Engineer: The target is a CENP-V/GFA domain-containing protein, with this sequence: MSLDNRPVFAGGCQCGAVRFRIEGALGHASICHCRMCQKAFGAFYAPLVNVGSAELAWTRREPNRFRSSNAALRGFCAECGTPLTYESLDGVSLAIGAFDDPSTIAPTIQFSAEGKLPYVDRLHDLPARTTDEEMVGNPELADIRSLQHPDHDTDAEGSRP

The starting minibinder is: QYSAKKYKKFSSYLFKSVMNSTGENAKQYRELFIDNISKFIKAGKTEAIEFLRKALKETKDEKMSEAIREILRKNQ

The two are predicted to dock like this:
């Protein structure tokens, strides 16, 4: 009989060269507003989830790492640039956007709130268009094709024809 | 004391990561290991020195051996 009902998560970089699998409950998910996070993600803030007591495995290539500070390394895909990890005294954290289904991993706390960009609180007030709405005036957008790895594991990394 | 356990856990993770990596990743892990050890020593010198002596016996990375010996020499 099996006693292991632990959740399973997967994800990776945009191009698929780096992928991971997590078995077990994730730790806390957070938003960090510090300048290092803003630079590392090229974004307003960094959404991260701590692995906690779960088991993390790299199922393809491991990320490349750089020292972000005297306290932490950041992992990224050397092929496509996707930011992936933050590794510190508090354990390993993963970029929420790198998960195959990030909608199930909502942040519950913000760190470095003093670094929050002032317009972040007003993002929901911006005019918004869907891709379909934008295509009305820009029909050429229908010809764009994504080159990203699908949002699920694939059976083979396979050679291309 | 309080922090020594966390620093020991992270130091163990970094040590294993150096051993399981090559090239630039191994260098990055090694450099953070050295910085983390400085904090570990401040948190609990006796435990940190014990950790380092064990790590020195176990490492197969020559640059790690050199770094650990230097740290041990400076903290006799």
């Amino acid at each position: 009989m099996s006693l292991d009902n632990r959740p399973v998560f997967a994800g990776g970089c945009q191009c698929g060269a780096v992928r991971f699998r997590i078995e077990g409950a994730l730790g806390h998910a957070s938003i960090c507003h510090c300048r290092m996070c803003q630079k590392a993600f090229g974004a307003f803030y960094a959404p991260l989830v701590n692995v906690g007591s779960a088991e993390l495995a790299w199922t393809r290539r491991e990320p490349n790492r750089f020292r972000s500070s005297n306290a932490a390394l950041r992992g990224f895909c050397a092929e496509c640039g996707t930011p992936l990890t933050y590794e510190s005294l508090d354990g390993v954290s993963l970029a929420i956007g790198a998960f195959d289904d990030p909608s199930t991993i909502a942040p519950t706390i913000q760190f470095s709130a003093e670094g929050k960009l002032p317009y972040v609180d007003r993002l929901h007030d911006l005019p918004a268009r869907t891709t379909d709405e934008e295509m009305v005036g820009n029909p050429e957008l229908a010809d764009i094709r994504s080159l990203q790895h699908p949002d699920h594991d694939t059976d083979a990394e396979g050679s291309r024809p | 004391q309080y922090s020594a356990k966390k620093y020991k856990k992270f130091s163990s993770y970094l040590f294993k990561s150096v051993m399981n990596s090559t090239g630039e990743n191994a260098k990055q892990y090694r450099e953070l290991f050295i910085d983390n050890i400085s904090k570990f020593i401040k948190a609990g010198k006796t435990e940190a020195i014990e950790f380092l002596r064990k790590a020195l016996k176990e490492t197969k990375d020559e640059k790690m051996s050199e770094a650990i010996r230097e740290i041990l020499r400076k903290n006799q």

Analyst: Every structure and every change in binding discussed here is a prediction, not a measurement.

Engineer: The first round mutates the binder with Lys8Leu + Ser21His + Gln28Asn. Lys8 and the loop residue Ser21 have no lasting target contact. Gln28, in helix 2, rests on the target's Arg65 and Phe66 and hydrogen-bonds to its Arg67 backbone. What happens?

Analyst: Predicted affinity rises, and this becomes the template, the design that further mutations build on. His21 packs and hydrogen-bonds with the target's Glu62. The shorter Asn28 bonds to the target's Arg65 backbone and lies against Arg67 and Leu73, while Leu8 makes no contact. The added loop contact may outweigh some losses elsewhere, including those at the target's Asn70, but no mutation is tested alone.

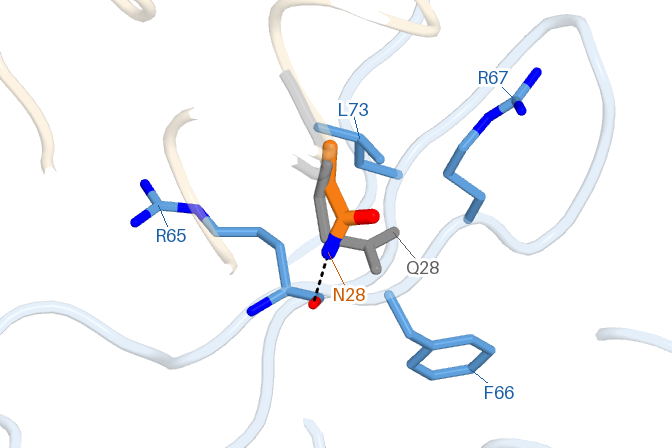
Gln28Asn beside the target's Arg65, Phe66, Arg67 and Leu73, with the old side chain gray, the new one orange and target residues blue. Only one of the repeated predictions is pictured each time, with dashes for its possible hydrogen bonds; only those that persist from model to model count as bonds in the text.

Engineer: What about Phe10Arg + His21Asn + Tyr29Ile + Glu31Asp? Phe10, in helix 1, lies on the target's Ser88 and Leu89, and His21 meets its Glu62. In helix 2, Tyr29 hydrogen-bonds to the target's Arg65 and Glu87, and Glu31 forms a salt bridge with its Arg67.

Analyst: Predicted affinity falls sharply, and no reliable binding arrangement emerges. Possible causes include a charge replacing aromatic packing, the loss of the tyrosine hydroxyl, and an acid with shorter reach.

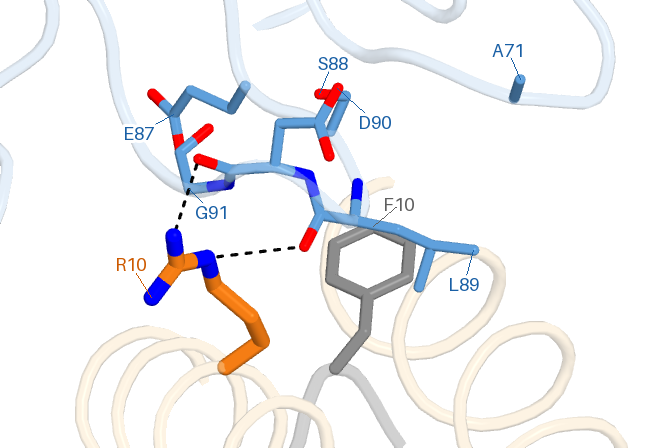
Phe10Arg near the target's Glu87, Ser88 and Leu89.

Engineer: Next is Phe10Tyr + Asn25Glu + Asp35Thr + Lys39His. Besides Phe10 on the target's Ser88 and Leu89, this involves helix 2: Asn25 bonds to the target's backbone at Pro63 and Arg65, Asp35 pairs with its Arg67, and Lys39 grazes its Asn70 and Ala71.

Analyst: The result is a large fall in predicted affinity, with the binder's placement uncertain. Glutamate cannot donate hydrogen bonds as asparagine does, and threonine cannot form a salt bridge. Either could contribute.

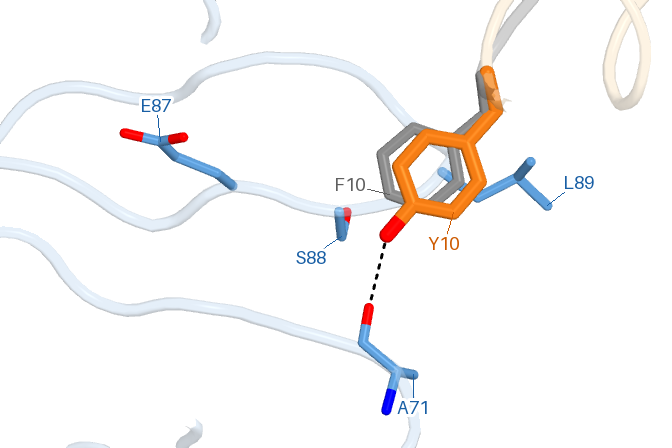
Phe10Tyr alongside the target's Ala71, Glu87, Ser88 and Leu89.

Engineer: And Asn25Ala + Leu32Phe? Asn25 makes those backbone bonds, while Leu32, in helix 2, sits against the target's Ala71, Ala72 and Leu73.

Analyst: Predicted affinity drops steeply, and the complex cannot be modelled with confidence. Alanine has no side-chain amide to bond with, and a rigid ring may fit poorly where leucine sat. These effects cannot be separated.

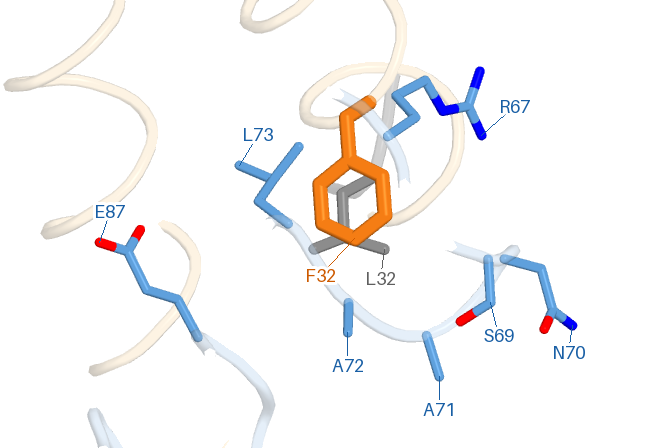
Leu32Phe with the target's Arg67, Ala71, Ala72 and Leu73.

Engineer: How does Ala26Arg + Lys39Ala fare? Both are in helix 2. Ala26 has no stable partner on the target, and Lys39 only brushes the target's Asn70 and Ala71.

Analyst: Predicted affinity rises, so both join the template. Neither new residue holds a target contact, and the binder's Asn28 loses its packing on the target's Leu73. The contacts don't explain the gain, though alanine's preference for helices might help.

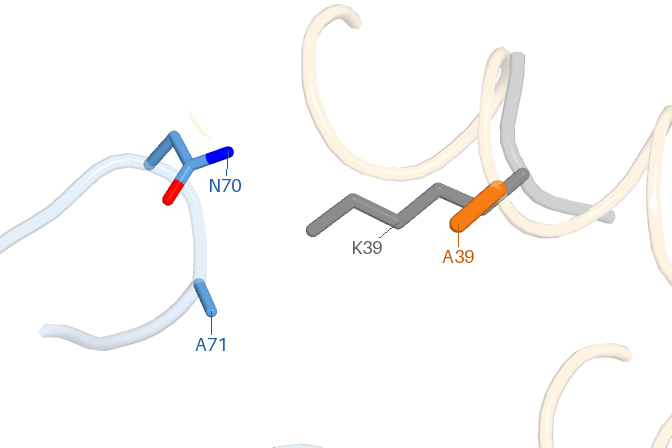
Lys39Ala next to the target's Asn70 and Ala71.

Engineer: Now take Tyr7Thr + Asn25Gln + Asn28Tyr + Glu31Lys. Tyr7, in helix 1, leans on the target's Leu89. Both asparagines bond to the target's backbone, and Glu31 pairs with its Arg67.

Analyst: Predicted affinity falls a long way, leaving no trustworthy model of the complex. Lysine would put a positive charge beside the target's Arg67, and larger replacements for the asparagines may disturb closely spaced backbone bonds.

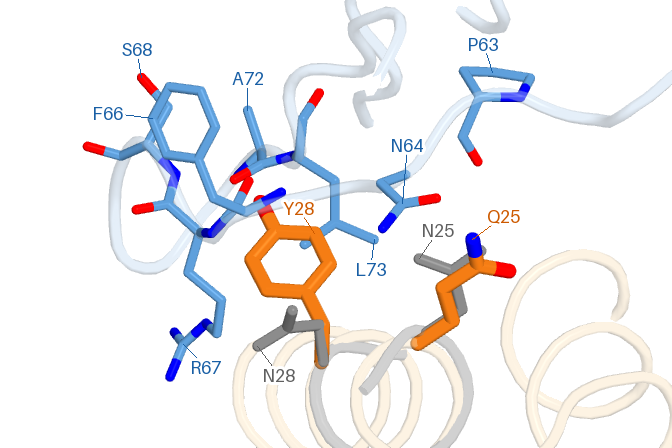
Asn28Tyr and Asn25Gln overlaid on the template's pose, near the target's Pro63, Asn64, Phe66 and Arg67.

Engineer: What does Leu32Glu + Glu66Lys do? Leu32 covers the target's Ala71, Ala72 and Leu73, and the binder's Glu66, in helix 4, has no regular contact.

Analyst: Predicted affinity holds about level, and the template stays. Glu32 forms a salt bridge with the target's Arg67 and bonds to its Ala71 and Ala72 backbone, still packing on Ala72 and Leu73. Lys66 contacts nothing. The cost of stripping water from a carboxylate may cancel the new bonds, or Lys66 may mask a benefit.

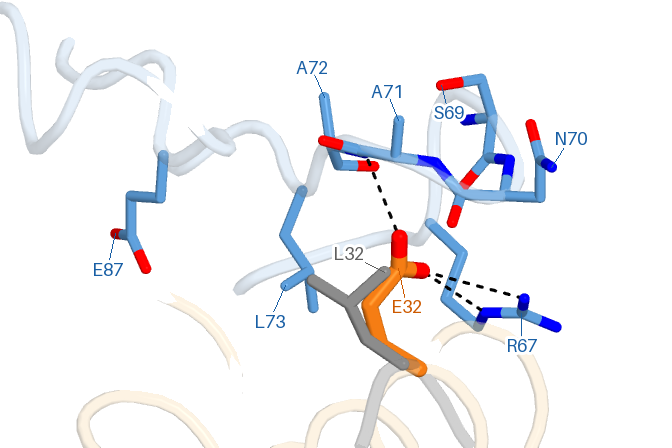
Leu32Glu among the target's Arg67, Ala71, Ala72 and Leu73.

Engineer: Consider Lys6Gln + Tyr13Leu + Asn28Lys + Glu31Gln. In helix 1, Lys6 forms a salt bridge with the target's Asp90, and Tyr13 hydrogen-bonds to its Glu87. Asn28 and Glu31 both lie against the target's Arg67.

Analyst: There is a steep fall in predicted affinity, with no dependable pose. The mutations remove the charges behind salt bridges, take away a hydroxyl and bring lysine near the target's arginines, so several causes are plausible.

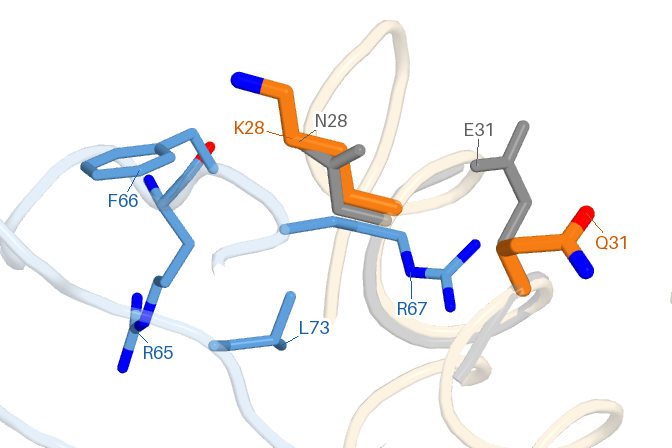
Asn28Lys and Glu31Gln superimposed on the template's pose, by the target's Arg65, Phe66, Arg67 and Leu73.

Engineer: What of Phe10Leu + Tyr13Arg + Asn28Ile + Leu32Trp? In that order, the old residues meet the target at Ser88 and Leu89, at Glu87, at Arg65 and Arg67, and along Ala71 to Leu73.

Analyst: Predicted affinity falls heavily. Trp32 spreads onto the target's Glu87 and Ser88 and bonds to its Asn70 backbone, while Arg13 bonds to its Ser88 and Leu89 backbone. But Leu10 hardly reaches the target's Leu89, and Ile28 rests on its Leu73 without a backbone bond. The binder's Lys6 also loses its salt bridge and Tyr7 its packing, suggesting that the new contacts come at the expense of helix 1's fit.

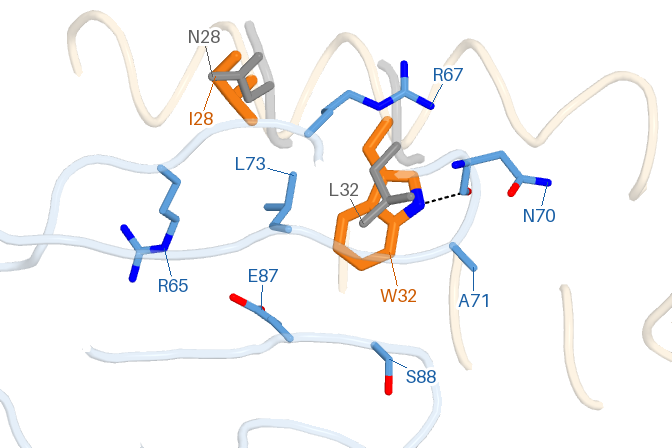
Leu32Trp and Asn28Ile with the target's Arg65, Asn70, Leu73, Glu87 and Ser88.

Engineer: And His21Lys + Ile71Leu? His21 packs and hydrogen-bonds with the target's Glu62, while the binder's Ile71, in helix 4, has no steady partner there.

Analyst: Predicted affinity falls. Lys21 makes a salt bridge with the target's Glu62, but also comes close to its positively charged Arg65. Repulsion may offset the attraction, which a mostly neutral histidine would avoid. Leu71 makes no contact, though it could affect the fold.

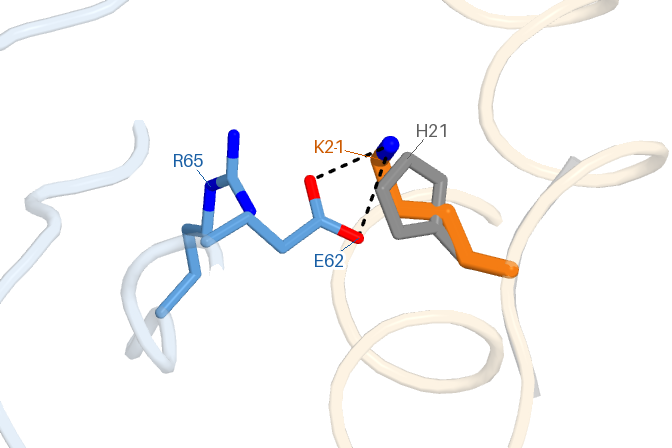
His21Lys near the target's Glu62 and Arg65.

Engineer: Then comes His21Gly + Arg26Ala. His21 again starts on the target's Glu62, and Arg26 has no persistent target contact.

Analyst: Predicted affinity falls by a wide margin. Neither new residue engages the target, and the binder's Tyr29 loses packing on the target's Glu87. Glycine gives up the Glu62 contact and may loosen the loop. However, Arg26Ala also undoes part of an earlier gain, so it may share responsibility.

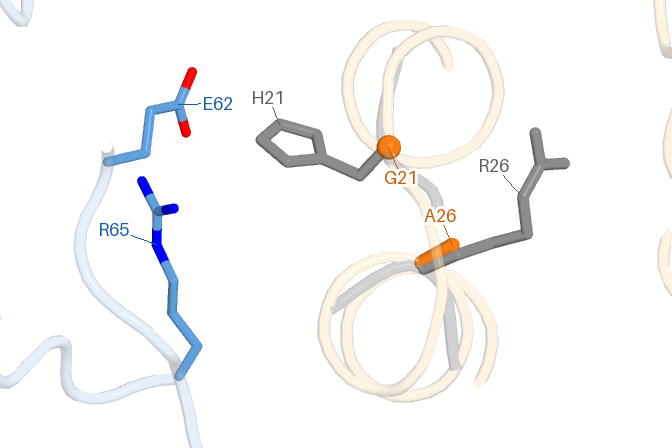
His21Gly and Arg26Ala, shown with the target's Glu62 and Arg65.

Engineer: How about Leu32Glu + Asn36Val + Ile41Ala + Ser65Ala? Leu32 lies on the target's Ala71 to Leu73. The binder's Asn36 and Ile41, in helix 2, and Ser65, in helix 4, make no sustained contact.

Analyst: Predicted affinity rises, and this is the new template. Glu32 again pairs with the target's Arg67 and bonds to its Ala71 and Ala72 backbone, now packing from Asn70 through Leu73. Val36 skims the target's Asn70 and Ala71, and the new alanines touch nothing. Since Leu32Glu brought no net gain alongside Glu66Lys, it can't simply take the credit. Its companions may help the helices settle.

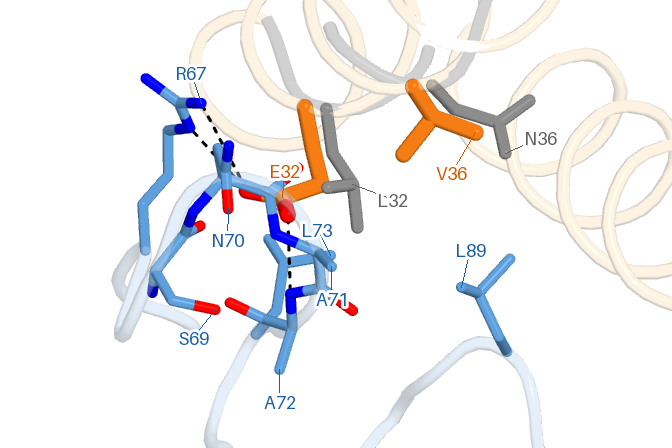
Leu32Glu and Asn36Val beside the target's Arg67, Asn70, Ala71, Ala72 and Leu73.

Engineer: What follows from Ser11Gly + Arg53Lys? These sit in the binder's helices 1 and 3, neither in steady contact with the target.

Analyst: Predicted affinity is essentially unchanged, and neither mutation is kept. The replacements also stay clear of the target, which fits the lack of effect.

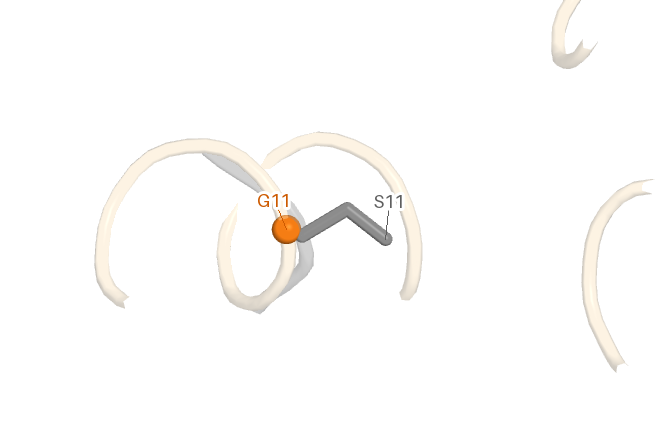
Ser11Gly, with no target residue near enough to draw.

Engineer: And Lys5Glu + Gly44Ala? The binder's Lys5 is in helix 1 and Gly44 is in a loop, likewise without stable target contacts.

Analyst: Up goes predicted affinity, and the template takes both. Neither gains a contact, so the interface offers no explanation. Glutamate may suit the start of a lysine-rich helix, and alanine may stiffen the loop.

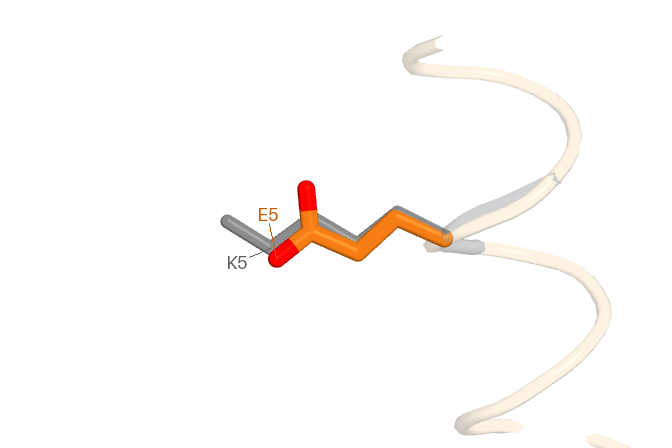
Lys5Glu, with no target residue within drawing range.

Engineer: Next, Phe10Tyr + Tyr13Glu + Glu32Trp. Phe10 covers the target's Glu87 to Leu89, and Tyr13 meets its Glu87 and Val92. Glu32 links the target's Arg67 with its Ala71 and Ala72 backbone.

Analyst: Predicted affinity plunges, and the binder finds no convincing position. Glu13 would face another acid in the target's Glu87, and tryptophan cannot replace Glu32's salt bridge. Tyr10's share is unclear.

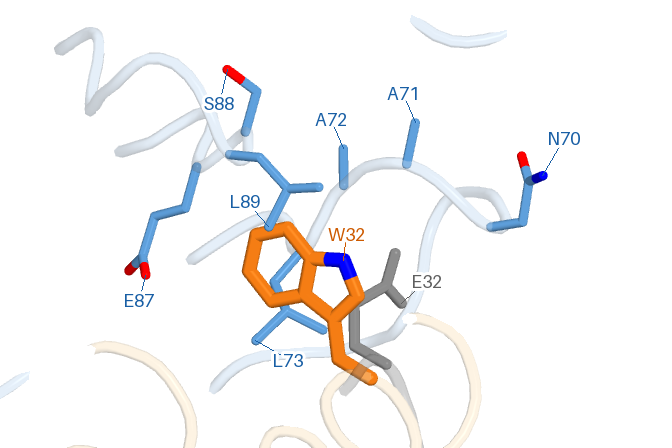
Glu32Trp by the target's Asn70, Ala71, Ala72, Leu73 and Glu87.

Engineer: What about Phe10Met + Asn25Tyr + Tyr29Leu? Phe10 lies on the target's Glu87 to Leu89, Asn25 bonds to its Pro63 and Arg65 backbone, and Tyr29 bonds to its Arg65 and Glu87.

Analyst: Predicted affinity falls greatly. Met10 leaves the target's Leu89 and reaches Gly91 and Val92. Tyr25 packs on the target's Asn64 and Phe76, and Leu29 on its Arg65 and Leu73, both without the former hydrogen bonds. The binder's Tyr13 now bonds to the target's Trp58, suggesting that the binder shifts once those polar anchors are gone.

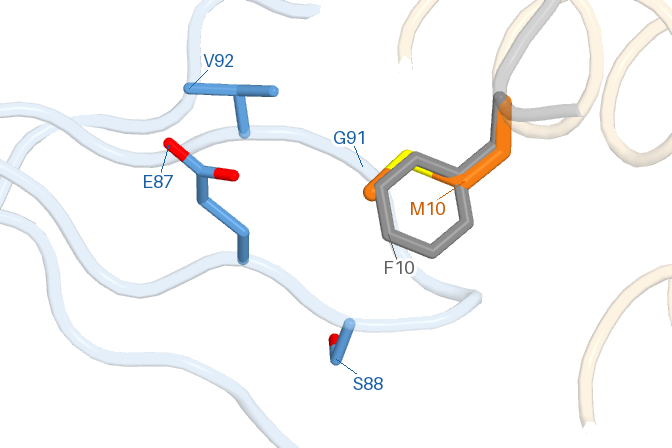
Phe10Met with the template laid onto the new pose, near the target's Glu87, Ser88, Gly91 and Val92.

Engineer: Which design comes out best overall?

Analyst: The template that took in Lys5Glu + Gly44Ala. It also carries Lys8Leu + Ser21His + Ala26Arg + Gln28Asn + Leu32Glu + Asn36Val + Lys39Ala + Ile41Ala + Ser65Ala. Its predicted affinity is far above the starting design's, and its interface is modelled confidently. The sequence is: QYSAEKYLKFSSYLFKSVMNHTGENRKNYREEFIDVISAFAKAAKTEAIEFLRKALKETKDEKMAEAIREILRKNQ

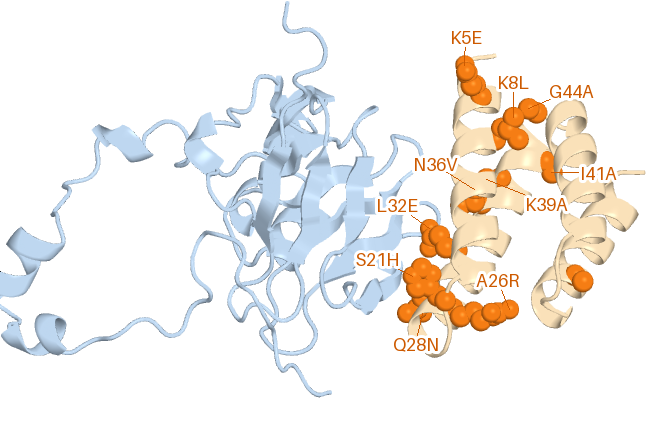
The whole final complex, with the target pale blue, the binder pale orange and side chains that differ from the start as orange spheres.

Engineer: So what does this target want from a binder?

Analyst: The predictions favor acids at binder positions 31, 32 and 35 around the target's Arg67, although leucine also serves at 32. They favor short amides, Asn25 and Asn28, against the target's backbone at Pro63 and Arg65, and histidine at binder position 21 beside the target's Glu62.

Aromatic residues carry much of the rest. The binder's Tyr7 and Phe10 pack on the target's Leu89, while Tyr13 and Tyr29 offer hydroxyls to its Glu87. At the edge, the binder's Lys6 pairs with the target's Asp90.

The predictions discourage positive charges near the target's Arg65 and Arg67, large rings at binder position 32, and trading hydrogen-bonding side chains for purely hydrophobic ones. Every variant replacing Phe10 or Asn25 fares much worse too. Because mutations always come in groups, these preferences are inferences, and some predicted gains arise from positions that hardly meet the target.